We start from a 72-residue minibinder that lays its first and third helices against its target, an archaeal tRNA-guanine(15) transglycosylase.

Here is the target: MQRARVIADFQFGRGAGKGLFPDDCDFIFSRTGRVRQITWNGSRLATLRASDGRLTLGMAGAIRLHHALPPPAYRVSIVPEVAEFILKGKNAFCKHVVAADPTIRSGDEVLVVTRDDELLATGAAVLSGEEMLVFNYGVAVKVRQGRSAHDAGKYQPQEDEADDEAAGDAGGAV

And here is the starting design: QDEEIEDFIDVIEFMAEKYKNNEELGKFFADALRDFKAAIAAATEGQKRAVLLKYMGIYNQGFDYIARYRRQ

Predicted starting complex, target first:
């Protein structure tokens, strides 16, 4: 618990760990005994990425982090014309970004939101927050999960989260 | 990249469906989608990036027109 919250605080800022990980979280360990996933009430909050020790978010985790961090922290805001597209888990293009937290760097976990800070999706920034605003072409955020799929109770394995050999095509609870 | 091509097809398909009842915008995105698919299918691997960038530019023009149209 303490280690996961410290990682979240370093990654997202002070207070992120306490907001992201309630006291009654469960931990899933890899074959090598390292923490791989943090779950709460059967839902995945985050996965600990083996390559760099950073957290990647499940939608349940993104919802909690969104509540814990004040705007504009780690937000990428998109135009309303594509909100439904993002809700379905599709990628956010630079053309569609209207604002982004300037502290975002390439590879960061981010929250894709509306202008009114409504959470649409979570994923990985392809570009920095500043680059997203100046580029006219290409993907700004590779969306990992959209909120429509999560809210509908459909669960899909995370393509970039399969760090544990047992986590292949396994589904999770909402 | 093939992933970027699929992502771009997804967004054009979405826009074509979203504006299907607007004669001008619906036709614009439907034609762009059809033409992009044909151009990608005909392209060699070395040509695909140039085709993708060309059609992203065409898409961006349509998106900018929507912004001006919406302000009305």
């Amino acid at each position: 618990m303490q280690r996961a919250r410290v990682i979240a605080d370093f990654q997202f800022g002070r207070g992120a760990g306490k907001g992201l990980f309630p006291d009654d979280c469960d931990f899933i360990f890899s074959r090598t005994g390292r923490v791989r996933q943090i779950t709460w009430n059967g839902s995945r909050l985050a996965t600990l990425r083996a390559s760099d020790g950073r957290l990647t978010l499940g939608m349940a985790g993104a919802i909690r982090l969104h509540h814990a961090l004040p705007p504009p922290a780690y937000r990428v805001s998109i135009v309303p014309e594509v909100a439904e597209f993002i809700l379905k888990g599709k990628n956010a293009f630079c053309k569609h970004v209207v604002a982004a937290d300037p502290t975002i760097r390439s590879g960061d976990e981010v929250l894709v939101v509306t202008r009114d800070d409504e959470l649409l999706a979570t994923g990985a920034a392809v570009l920095s927050g500043e680059e997203m605003l100046v580029f006219n072409y290409g993907v700004a955020v590779k969306v990992r999960q959209g909120r429509s799929a999560h809210d509908a109770g459909k669960y899909q394995p995370q393509e970039d989260e399969a760090d544990d050999e047992a986590a292949g095509d396994a589904g999770g609870a909402v | 990249q093939d992933e970027e091509i699929e992502d771009f097809i997804d967004v054009i398909e979405f826009m074509a469906e979203k504006y299907k009842n607007n004669e001008e915008l619906g036709k614009f995105f439907a034609d762009a989608l059809r033409d992009f698919k044909a151009a990608i299918a005909a392209a060699t691997e070395g040509q695909k990036r140039a085709v993708l960038l060309k059609y992203m530019g065409i898409y961006n023009q349509g998106f900018d027109y929507i912004a001006r149209y919406r302000r009305q």

On helix 1, the binder's Val11 and Phe14 meet a hydrophobic patch around the target's Phe85 and Phe93, while Asp7 and Asp10 reach the target's Asn91 and Lys90. Helix 3 sets Tyr59, Asn60, Phe63 and Asp64 around the target's Lys95 and His96. All the structures and binding effects here come from computation rather than measurement.

With D7R/D64R, the binder is predicted to bind far less tightly. Its Asp7 normally hydrogen-bonds to the target's Asn91, and its Asp64 forms a salt bridge with the target's Lys95. The mutant has no reliable placement, plausibly because two new positive charges face a lysine-bearing surface.

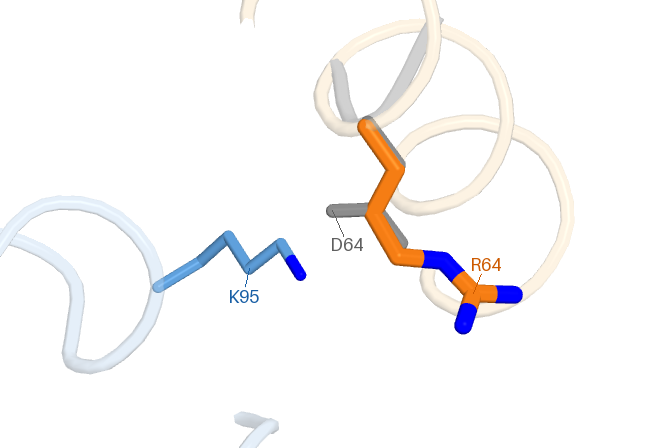
D64R beside the target's Lys95, overlaid on the earlier pose, with the old side chain gray, the new one orange and the target's residues blue. Here and below, any dashes link polar atoms that lie close in one sampled model; the description keeps to bonds found in a majority of the models.

Probably, F63M leaves the binder holding on more tightly, as modelled. Phe63 lies against the target's Val79, Lys95 and His96, whereas methionine keeps only Lys95. Elsewhere some contacts lapse, but the binder's Phe8 and Met56 reach the target's Phe93, and its Leu53 reaches the target's Tyr137. A flexible side chain may let the helices settle better. This becomes our working design.

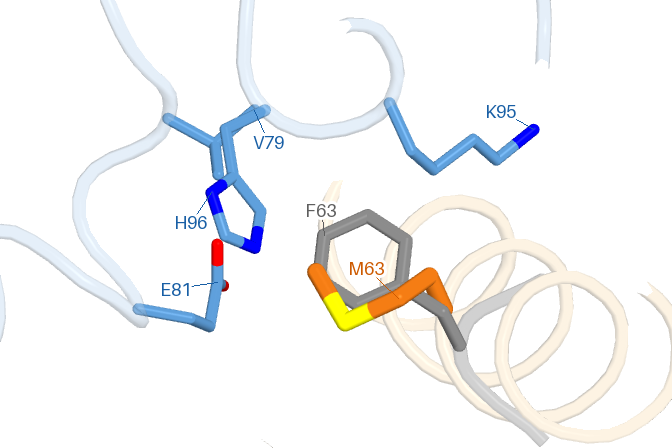
F63M among the target's Val79, Glu81, Lys95 and His96.

When introduced into this binder, F8L/A32L has essentially no effect on predicted binding. Leucine at position 8 rests on the target's Phe93 as phenylalanine does, and position 32, on helix 2, makes no lasting target contact either way. We leave the working design as it is.

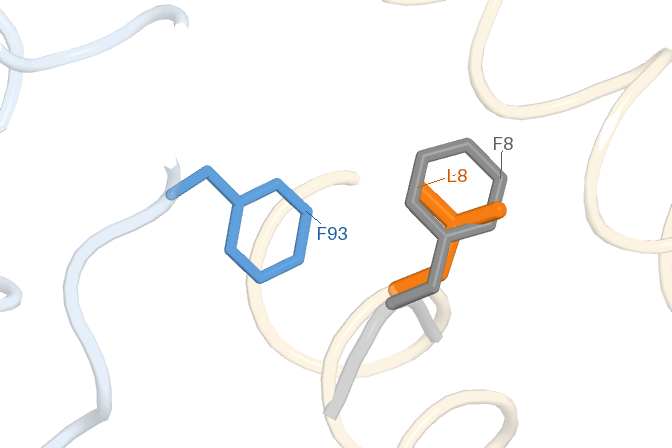
F8L next to the target's Phe93.

The E4R mutant is expected to bind far less avidly than the working design. Glu4, on helix 1, only grazes the target's Gly138 and Val139, yet with arginine no dependable complex emerges. Such light contacts don't explain the loss, though reversing a charge near the target's Lys142 might.

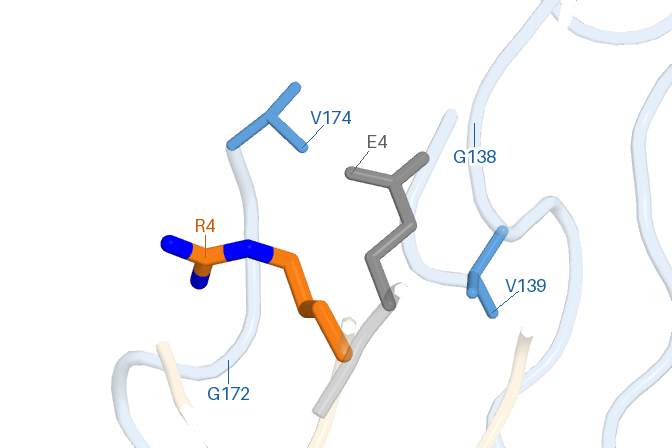
E4R with the target's Gly138, Val139, Gly172 and Val174.

With V11A/F14A, the modelled binder appears to bind much less tightly. Its Val11 sits on the target's Phe85 and Phe93, and its Phe14 on Glu84 and Phe85. The mutant finds no convincing pose, presumably because alanines are too small to cover those rings, though we cannot say which replacement costs more.

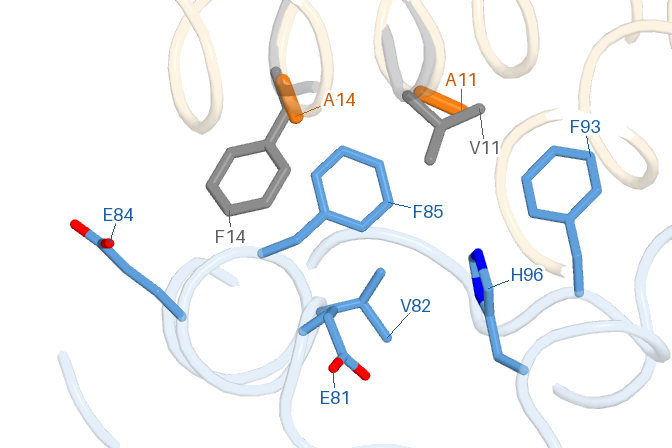
V11A/F14A on the earlier pose, facing the target's Glu81, Val82, Glu84, Phe85, Phe93 and His96.

V11I/Y59K probably leaves the binder with a far weaker hold, going by the prediction. It enlarges the side chain facing the target's Phe85 and Phe93 and removes the tyrosine that hydrogen-bonds to the target's His96. Crowding, the lost bond or the added positive charge could each be why the mutant cannot be placed reliably.

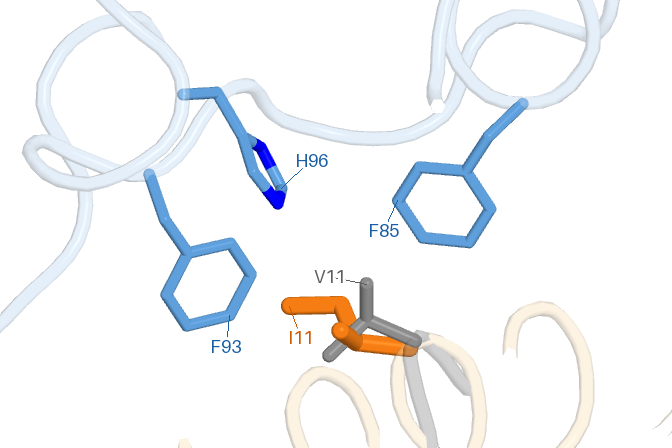
V11I overlaid on the earlier pose, with the target's Phe85, Phe93 and His96.

Introduced into the working design, K18Q/Y59T severely impairs predicted binding. The binder gives up Lys18, which leans on the target's Glu81, and no clear pose remains. Threonine is probably too short to reach the target's His96 as Tyr59 does, but either replacement could be responsible.

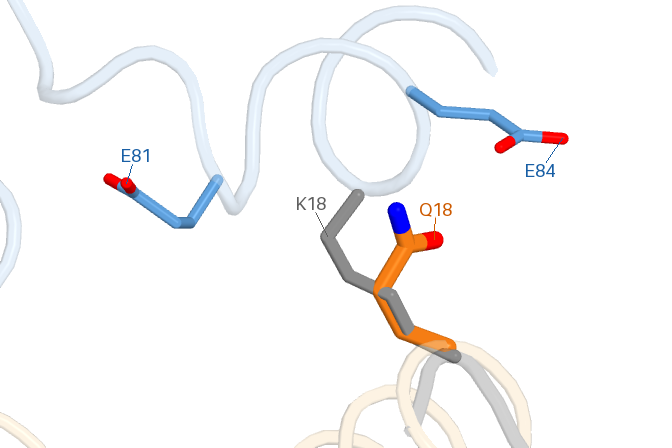
K18Q on the earlier pose, near the target's Glu81 and Glu84.

The D10I/N60T mutant should, by computation, bind far less avidly than the working design. The binder's Asp10 touches the target's Phe85 and pairs with Lys90, while its Asn60 touches the target's Lys95 and hydrogen-bonds to the backbone of Asn136. Isoleucine cannot form a salt bridge, and threonine has less reach than asparagine, which may be why the pose becomes uncertain.

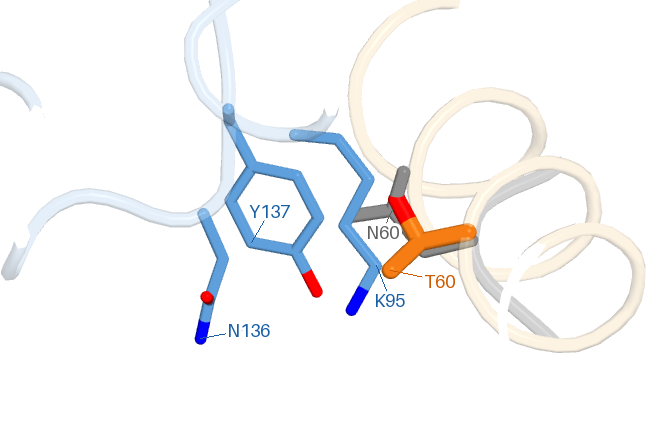
N60T laid onto the earlier pose, with the target's Lys95, Asn136 and Tyr137.

With D7Q/R70M, the binder appears to bind far less tightly in the model. Gln7 keeps the hydrogen bond to the target's Asn91 but leaves Phe93. At the end of helix 3, Met70 loses arginine's contact with the target's Pro80 and its salt bridge to Glu81. The binder's Arg71 also comes near the target's Arg115, which may add repulsion.

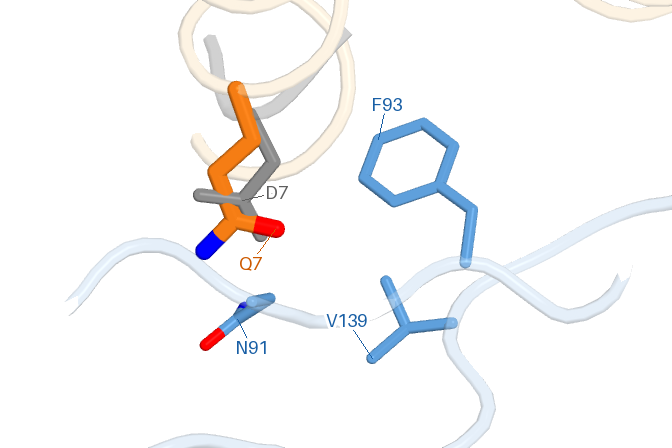
D7Q beside the target's Asn91, Phe93 and Val139.

Probably, K18Q/M63G leaves the binder much more weakly bound, according to the prediction. Its Lys18 and Met63 ordinarily rest on the target's Glu81 and Lys95, respectively, and without them it has no trustworthy pose. Glycine offers no side chain for packing and tends to loosen helices, but K18Q has now appeared in two poor mutants and may contribute.

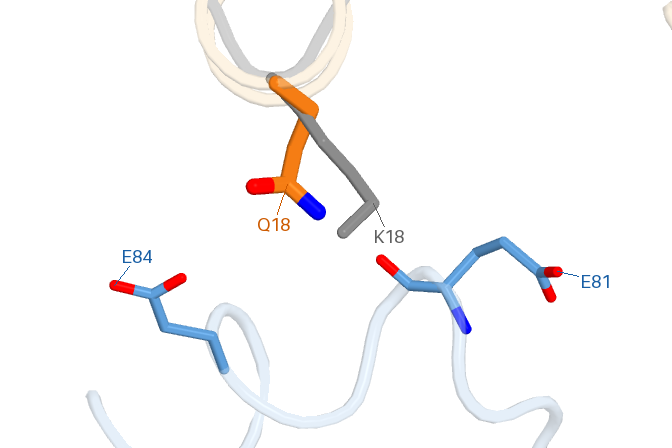
K18Q superimposed on the earlier pose, alongside the target's Glu81 and Glu84.

When introduced into this binder, E6Q/F8L improves predicted binding. Position 6 has no lasting target contact before or after, and Leu8 only brushes the target's Phe93. Elsewhere the binder's Asp7, Tyr59 and Asn60 gain packing against the target's Asn91, Phe93 and Tyr137, respectively, while Leu53 leaves Tyr137 and Met56 leaves Phe93. Since F8L was neutral alongside A32L, removing the charge at position 6 may matter, but no mutant isolates it. We carry both replacements forward.

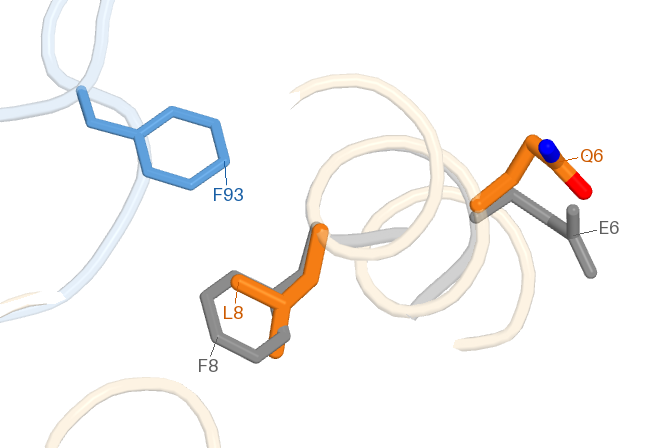
E6Q/F8L, shown with the target's Phe93.

The D7S/D64E mutant is expected to bind less avidly than this new working design. Ser7 still hydrogen-bonds to the target's Asn91 and touches Phe93, and Glu64 retains the salt bridge to the target's Lys95. Some packing is even gained, but position 7 no longer nestles against Asn91, and the binder's Tyr59 comes off Phe93. These mixed changes give no clear explanation.

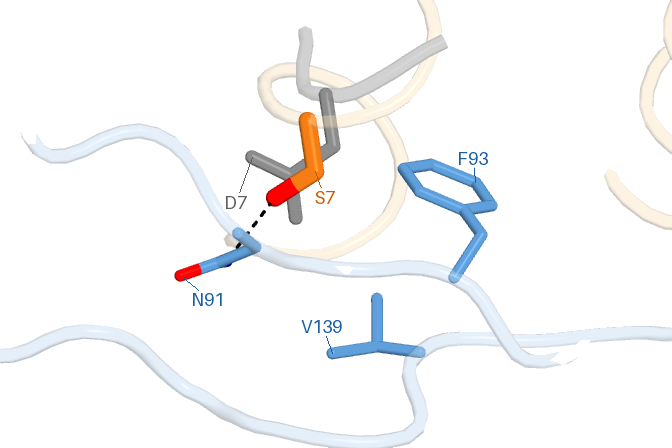
D7S with the target's Asn91, Phe93 and Val139.

With E3D/M63L, the binder is predicted to bind less tightly. Its Glu3 by now only skims the target's Asn91 and Lys142, and the shorter aspartate skims Lys142 alone. Leu63 meets the target's Lys95 as methionine does, but the binder's Asn60 loses the target's Tyr137. Branched leucine may fit less easily, though we cannot separate the two effects.

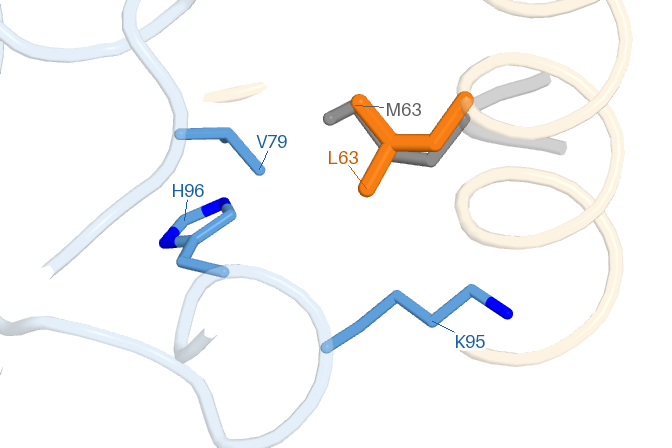
M63L among the target's Val79, Lys95 and His96.

Y65A/I66A probably leaves the binder more tightly bound, as modelled. On helix 3, position 65 has no persistent target contact in either form, and shortening Ile66 reduces its packing on the target's Glu81 to a light touch. Meanwhile the binder's Met63 reaches the target's Val82, so less bulk may allow a closer fit nearby. Both replacements join the working design.

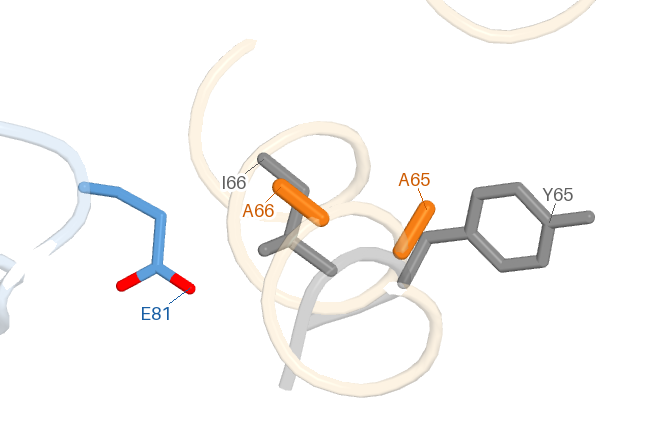
Y65A/I66A, shown with the target's Glu81.

Introduced into that design, D10V/K18H greatly impairs predicted binding. The binder's Asp10 lies on the target's Phe85 and pairs with Lys90, and its Lys18 meets the target's Glu81, but the mutant docks differently. Val10 touches the target's Arg3 and Val6, while His18 engages the target's Arg34, Ala50 and Gly53. The original charges may help hold helix 1 in register, and we keep them.

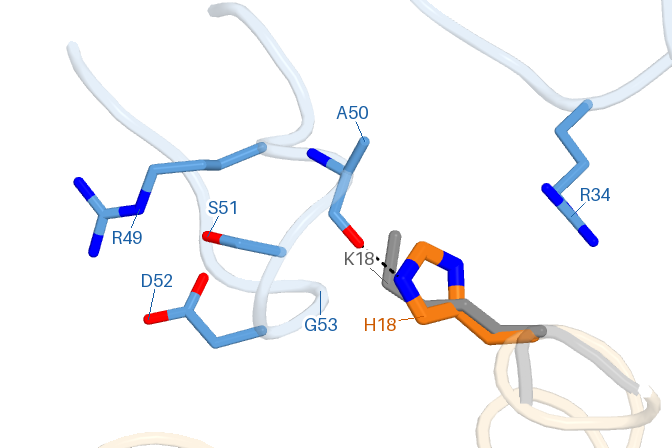
K18H, with the old binder laid onto the new pose, near the target's Arg34, Ala50 and Gly53.

The best design overall therefore carries E6Q/F8L/F63M/Y65A/I66A. It has a confidently modelled interface and is predicted to bind far better than the start.

Here is its sequence: QDEEIQDLIDVIEFMAEKYKNNEELGKFFADALRDFKAAIAAATEGQKRAVLLKYMGIYNQGMDAAARYRRQ

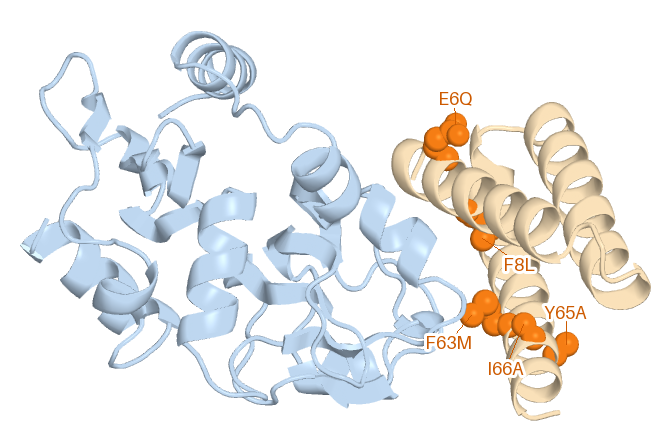
The whole final complex, with the target pale blue, the binder pale orange and the side chains that differ from the start as orange spheres.

So what does this target want? Most replacements came in pairs, so our reading of single positions is tentative. On helix 1, the predictions favor a closely fitted hydrophobic center, Val11 and Phe14, over the target's Phe85 and Phe93. Around it they favor Asp7 to hydrogen-bond with the target's Asn91, Asp10 to pair with its Lys90, Glu3 near its Lys142, and Lys18 beside its Glu81.

On helix 3, they favor Tyr59 and Asn60 for hydrogen bonds to the target's His96 and Asn136 backbone, and Asp64 and Arg70 for salt bridges to its Lys95 and Glu81, while the binder's Met56 covers the target's Tyr137. Flexible methionine suits binder position 63 better than phenylalanine, and small side chains do well together at 65 and 66, as do glutamine and leucine at 6 and 8.

The predictions disfavor arginine in place of the binder's acidic residues at 4, or at 7 and 64 together. They also go against mutants that shrink the hydrophobic center, replace Tyr59, or trade a salt bridge for a nonpolar side chain.